Minibinder substitutions against a DprA winged helix domain

A binder at this site had to cover exposed hydrophobic side chains, including a tryptophan, an isoleucine and a leucine, while accommodating the arginines and glutamate beside them. The target was a DprA winged helix domain-containing protein from an Acidobacteriota bacterium, possibly just one domain of it. None of these binders was made or assayed; all structures and binding effects were computed.

Target: MTSEAFRVLEALAWSERIALSETLPIRRIAAAALGGNDDLAAKVLADLDLEGCLQTDIAGWSSGCLTSKGRAISVTAAVSRA

Starting 91-residue minibinder: VSKSSSSSGGITRASIEILLDYLFELLSKTRKEVKSSKTPKESKEAKKKFLKKLKKIRKFLRKMRKEVKKVPPKDAEKVRKKYNKEYFKLV

Modelled complex:
């Protein structure tokens, strides 16, 4: 899993602790995590979706959430100092 | 396939600052939504506890933003990893 993918997962995990809604603006958050690069965000989200890390509307990731797998990966990356 | 070599330090710092801007916006929106809701007595403590959590996260993110602005761009990734580890301890 790439550095960019971990940044997106972490951003989603941070956002879900703040938001009232169970669903998040996935693509907006991913772009924010990647320096505003929306095209890169879409590519990274496609990879994360294929890996089973997202529960989302396939048509553009405008709404969705982390799966248990995605959430677990984000937590594991957070506690690893390496 | 993305390159496995190091990312530029400039994009890492910029990405952290852009994410922080989004998170501050989200905190502000969420706080307004929570405060504007009608609360029965049973859920009043839950609302208070949630607002207290948002306040802790806001202080944490302010500290992170200060440190990100203070360090050279090459050290921004270290700051991100440090704060990412600590973020999940807030809950």
């Amino acid at each position: 899993m790439t550095s960019e993918a971990f940044r997106v997962l972490e951003a989603l995990a941070w956002s879900e602790r703040i938001a009232l809604s169970e669903t998040l603006p996935i693509r907006r958050i991913a772009a924010a995590a990647l320096g505003g690069n929306d095209d890169l965000a879409a590519k990274v989200l496609a990879d994360l979706d294929l890996e089973g890390c997202l529960q989302t509307d396939i048509a553009g990731w405008s709404s969705g959430c982390l799966t248990s797998k995605g959430r677990a990966i984000s937590v594991t990356a957070a506690v690893s100092r390496a | 396939v993305s390159k496995s070599s190091s990312s530029s330090g400039g994009i890492t710092r910029a990405s952290i600052e852009i994410l922080l801007d989004y998170l501050f916006e989200l905190l502000s929106k969420t706080r307004k939504e929570v405060k504007s809701s009608k609360t029965p007595k049973e859920s009043k403590e839950a609302k208070k506890k949630f607002l207290k959590k948002l306040k802790k996260i806001r202080k944490f993110l302010r500290k992170m933003r200060k440190e990100v602005k203070k360090v050279p761009p090459k050290d921004a990734e270290k700051v991100r990893k440090k704060y990412n580890k600590e973020y999940f301890k807030l809950v």

In the starting model, binder helices 2 and 3 surrounded target I18 and L20, while helix 4 lay along target E10, W14 and R17. Each trial altered the incumbent, the best design so far, and all substitutions refer to binder residues.

Trial 1, L23→F + I57→L, was predicted to impair binding severely. L23 in helix 2 had rested against target W14, S15 and I18, and I57 in helix 3 against target I18. The variant could not be placed reliably, so crowding by the larger ring was only a possible explanation. The starting design remained the incumbent.

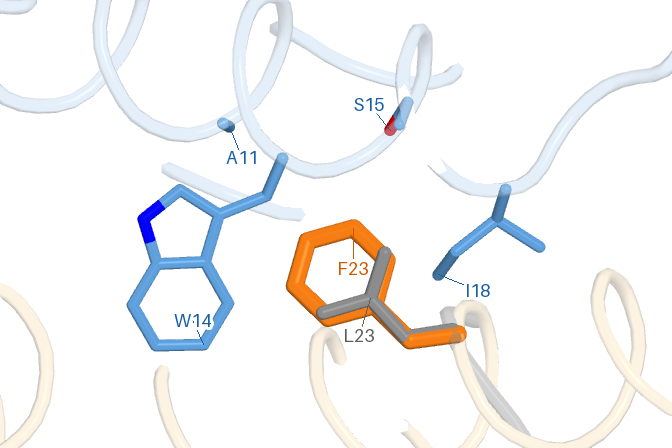
L23→F overlaid on the earlier pose near target A11, W14, S15 and I18, with the old side chain gray, the new one orange and target residues blue. Only one of the repeated predictions is pictured each time, with dashes for its possible hydrogen bonds; some don't hold up in repeat predictions, and the text doesn't count them.

Trial 2, L26→I + E77→D + Y87→I, ranked far lower and was discarded. Position 26 moved from target S15 and I18 toward P25 and I29, suggesting a shifted pose. The shorter D77 lost a salt bridge to target R7 and sat near the like-charged target E10. I87 touched target I18 instead of W14 and R17.

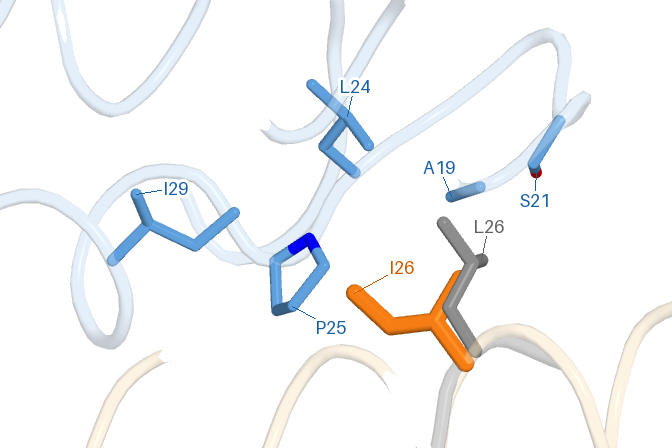
L26→I near target A19, P25 and I29, with the old binder overlaid on the new pose.

With K81→L + Y87→F in trial 3, predicted affinity rose, and the variant became the incumbent. Both positions lay in helix 4. K81 had only grazed target A82, whereas leucine packed against target R81, plausibly a better neighbour for an uncharged residue. F87 gave up the hydrogen bond to the backbone of target W14 but kept its ring against target W14 and R17.

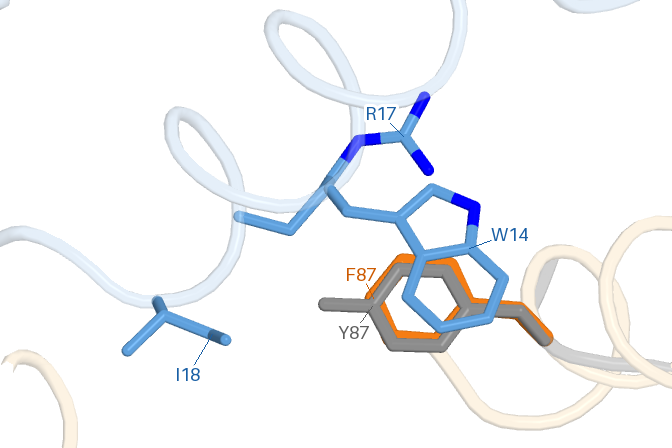
Y87→F beside target W14, R17 and I18.

Predicted affinity fell sharply in trial 4, I57→L + F87→V, which was not kept. L57 made only marginal contact with target I18, where isoleucine had packed, and the small V87 reached target W14 but not R17. Thinner coverage at either position could have been responsible.

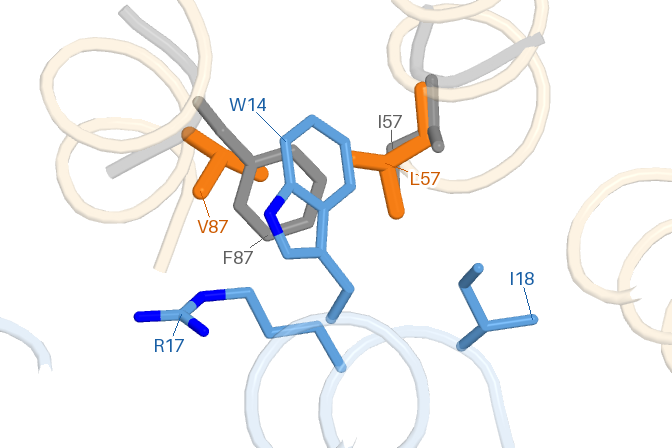
F87→V + I57→L around target W14, R17 and I18.

Trial 5, E33→M + V34→Y + F87→M, was predicted to diminish binding greatly, leaving the incumbent in place. In helix 2, position 33 still skimmed target L20 and position 34 still lay against it. M87 retained target W14 and R17 and added A13, which binder F88 lost. These modest changes did not explain so large a drop.

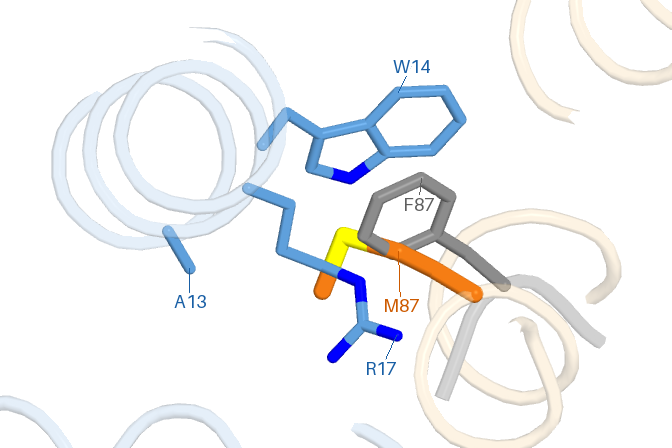
F87→M beside target A13, W14 and R17.

E33→H + E77→I ranked lower in trial 6 and was dropped. H33 made fuller contact with target L20, but isoleucine could not maintain the salt bridge that E77 formed with target R81 in the incumbent. Binder T30 also lost its hydrogen bond to the backbone of target I18. The added packing may not have repaid these polar losses.

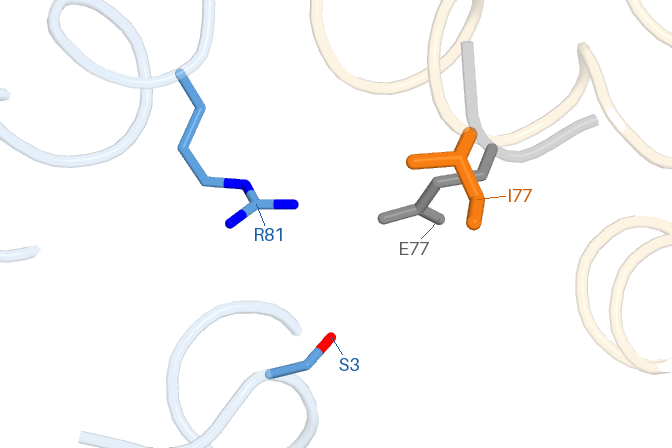
E77→I near target S3 and R81.

Trial 7, S4→A + R80→Y + K85→L, was predicted to improve binding and supplied the next incumbent. R80 had formed a salt bridge with target E10 but sat near the positive target R7 and R81. Tyrosine removed that like-charge pairing while packing against and hydrogen-bonding to target E10. L85 extended lysine's contact with target A82 to A78 and V79, a nonpolar patch suited to leucine. Position 4 stayed off the interface. The E77 and T30 bonds lost in trial 6 disappeared here too, so neither seemed indispensable.

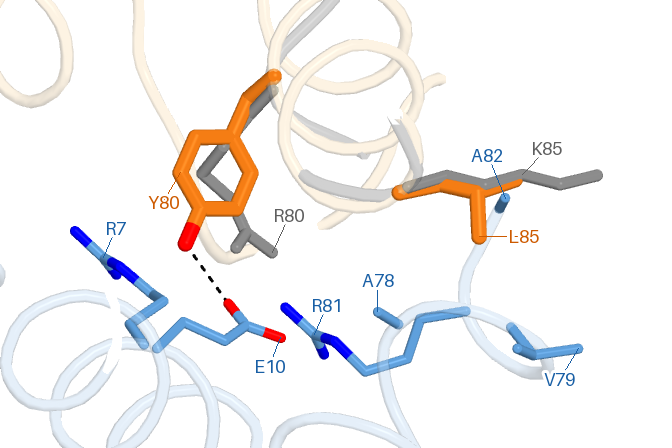
R80→Y + K85→L among target R7, E10, A78, V79, R81 and A82.

In trial 8, G10→N + L85→F + F87→V lowered predicted affinity and was set aside. The loop residue G10 had hydrogen-bonded to target R7 through its backbone, and asparagine lost that bond. F85 and V87 kept their predecessors' partners, but binder N84 stopped packing against target W14 and binder F88 left target A13, hinting at a looser fit for helix 4.

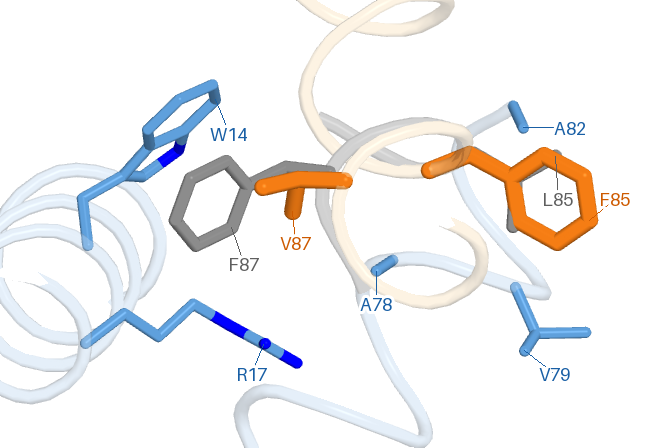
L85→F + F87→V beside target W14, R17, A78, V79 and A82.

Trial 9, S5→T + D21→S, left predicted binding essentially unchanged, and the incumbent stood. Neither position, in helices 1 and 2 respectively, touched the target consistently before or after, which fitted the neutral result.

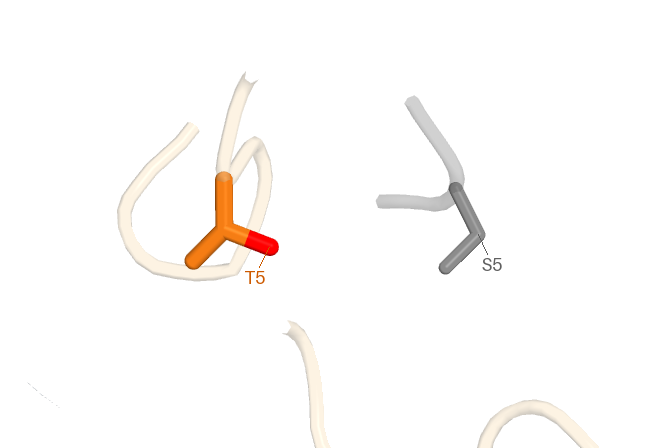
S5→T, with the old binder overlaid on the new pose and no target residue close enough to draw.

Trial 10, L23→A + E25→Q + Y83→W, ranked much lower and went no further. Alanine withdrew from target W14 and scarcely reached target I18. Neutral Q25 lost the salt bridge to target R28, and W83 found no lasting partner where tyrosine had brushed target W14. Lost packing and lost charge pairing could both have contributed.

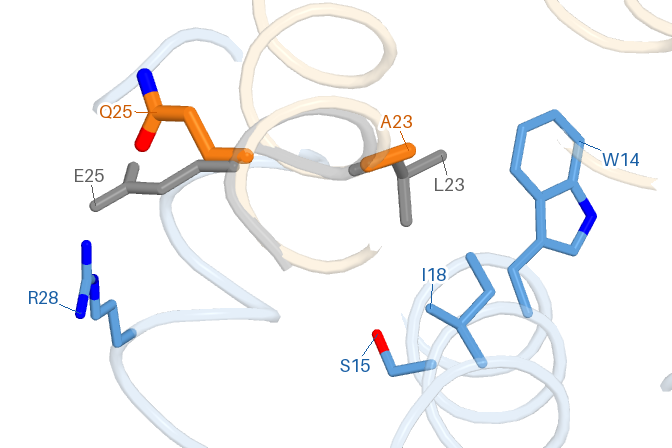
L23→A + E25→Q near target W14, S15, I18 and R28.

S15→W + V91→N, in trial 11, was predicted to impair binding and was not adopted. Binder S15 had hydrogen-bonded to target R7. Tryptophan instead packed against target R7 and E10 and bonded to the backbone of target A33, while the terminal N91 stayed against target R17. Binder I18 lost target A32 and binder Y22 lost target R28, suggesting that the bulky ring displaced helix 2.

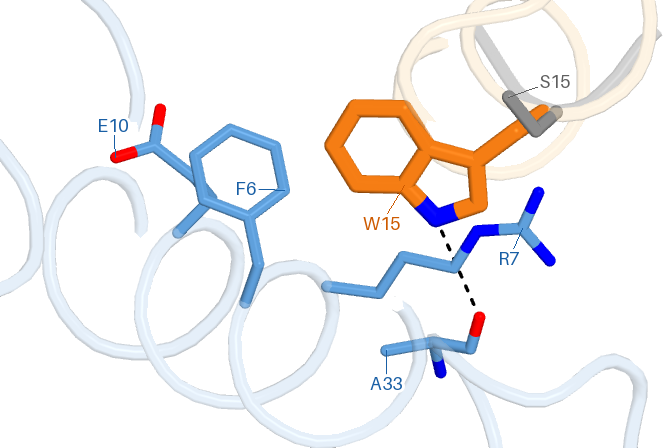
S15→W near target F6, R7, E10 and A33, with the old binder overlaid on the new pose.

Predicted affinity dropped steeply with L19→M + L26→E + L61→W in trial 12, so the incumbent stayed. L19 had lightly touched target A11, A32 and A33, L26 had covered target S15 and I18, and L61 had met target W14. No trustworthy pose emerged. Burying a charge at position 26 or crowding position 61 were plausible but unconfirmed causes.

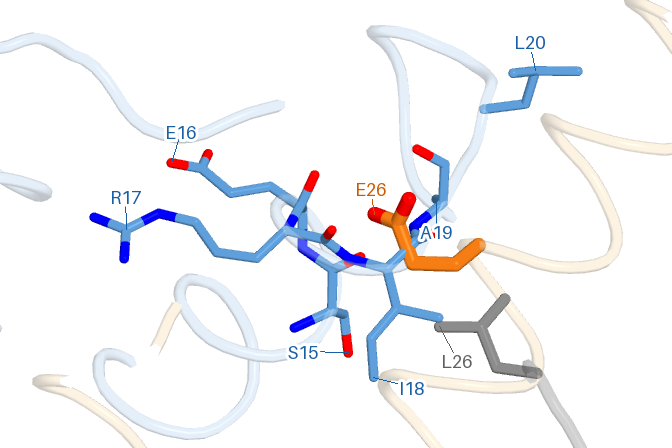
L26→E overlaid on the earlier pose beside target S15, R17, I18 and L20.

Trial 13, Y80→S + F87→Y, ranked lower and was rejected. Serine was too short to keep tyrosine's packing and hydrogen bond with target E10. Y87 restored the bond to the backbone of target W14 and added one from its own backbone to target R17, but these apparently did not offset the losses, which included binder V91 leaving target R17.

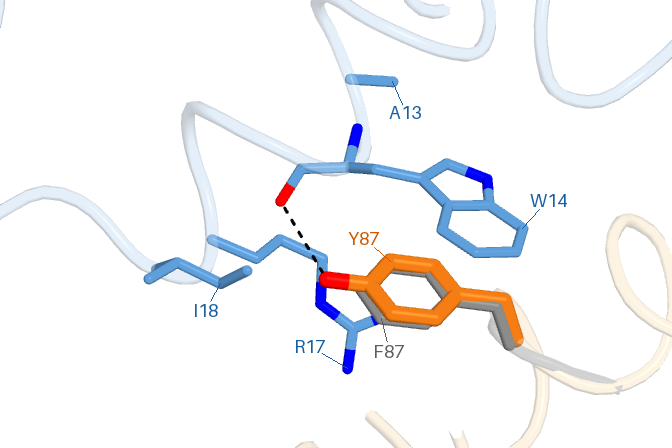
F87→Y beside target A13, W14, R17 and I18.

Trial 14, F50→I + Y80→F + L85→A, was predicted to diminish binding, and the incumbent was retained. I50 still met target L20. Lacking the hydroxyl, F80 lost the hydrogen bond to target E10 and most contact with it, while A85 left target V79 and only grazed A78 and A82. Both changes undid contacts from trial 7, a likely reason for the decline.

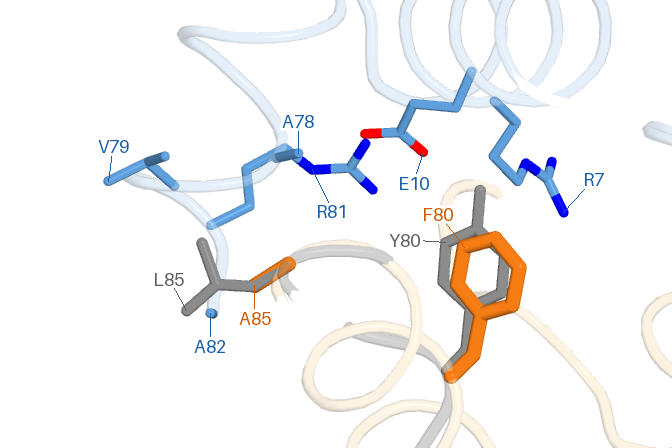
L85→A + Y80→F among target R7, E10, A78, V79, R81 and A82.

L54→F + L85→V + F87→I ranked far lower in trial 15 and was not carried forward. F54 in helix 3 largely lost leucine's contact with target I18. V85 held only target A82, and I87 kept target W14 but not R17. The two smaller, β-branched residues probably left helix 4 covering too little surface.

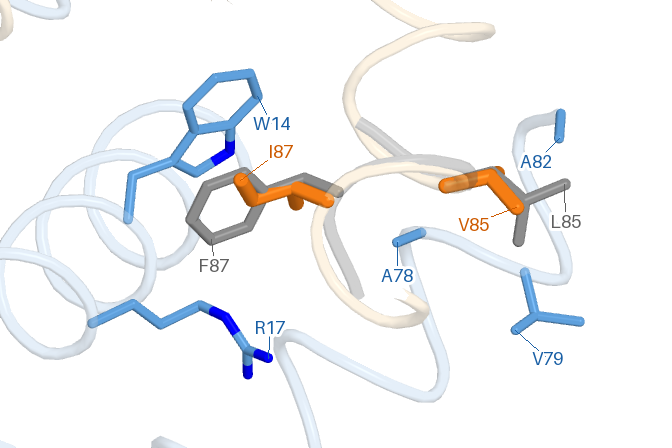
L85→V + F87→I near target W14, R17, A78, V79 and A82.

Trial 16, S5→T + L23→V + F50→Y, was predicted to boost binding and replaced the incumbent. Y50 preserved the ring's packing against target L20 and added hydrogen bonds to the backbone of target I18 and A19. V23 touched target W14 and I18 more lightly than leucine had, and T5 remained off the interface. The tyrosine hydroxyl was the likeliest contributor, although it was never tried alone.

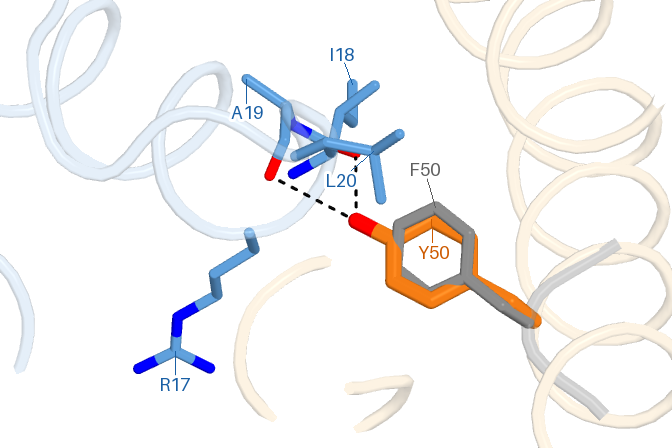
F50→Y beside target R17, I18, A19 and L20.

The trial 16 design was the best overall, ranking far above the start with a confidently predicted interface. It carried S4→A + S5→T + L23→V + F50→Y + R80→Y + K81→L + K85→L + Y87→F.

Final binder: VSKATSSSGGITRASIEILLDYVFELLSKTRKEVKSSKTPKESKEAKKKYLKKLKKIRKFLRKMRKEVKKVPPKDAEKVYLKYNLEFFKLV

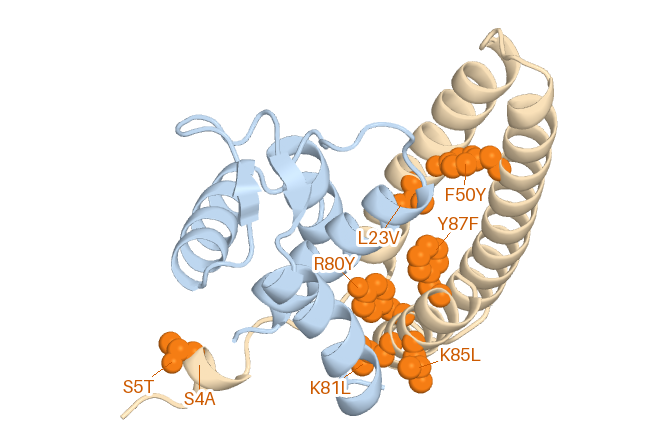
The final complex, with the target pale blue, the binder pale orange and side chains that differ from the start as orange spheres.

For this target, the predictions favored hydrophobic coverage with well-placed hydrogen bonds at its edges, though no substitution was isolated. Binder L26, L27 and I57 enclosed target I18; L61, M64, F87 and F88 covered target W14; and Y22 lay against target R28, I29 and A32. Leucine suited position 85 against target A78, V79 and A82, and position 81 against target R81. Tyrosine suited position 80 beside target E10, and position 50 beside the backbone of target I18 and A19. Supporting polar links ran from binder S15 to target R7, binder E25 to target R28, and binder N84 to target E10 and W14.

The predictions disfavored variants with a non-aromatic residue at binder position 87, no tyrosine at 80 once it was in place, a small residue at 85, tryptophan at 15, or a replacement for L26 or I57. Position 23 accommodated leucine or valine, while variants carrying alanine or phenylalanine there ranked far lower.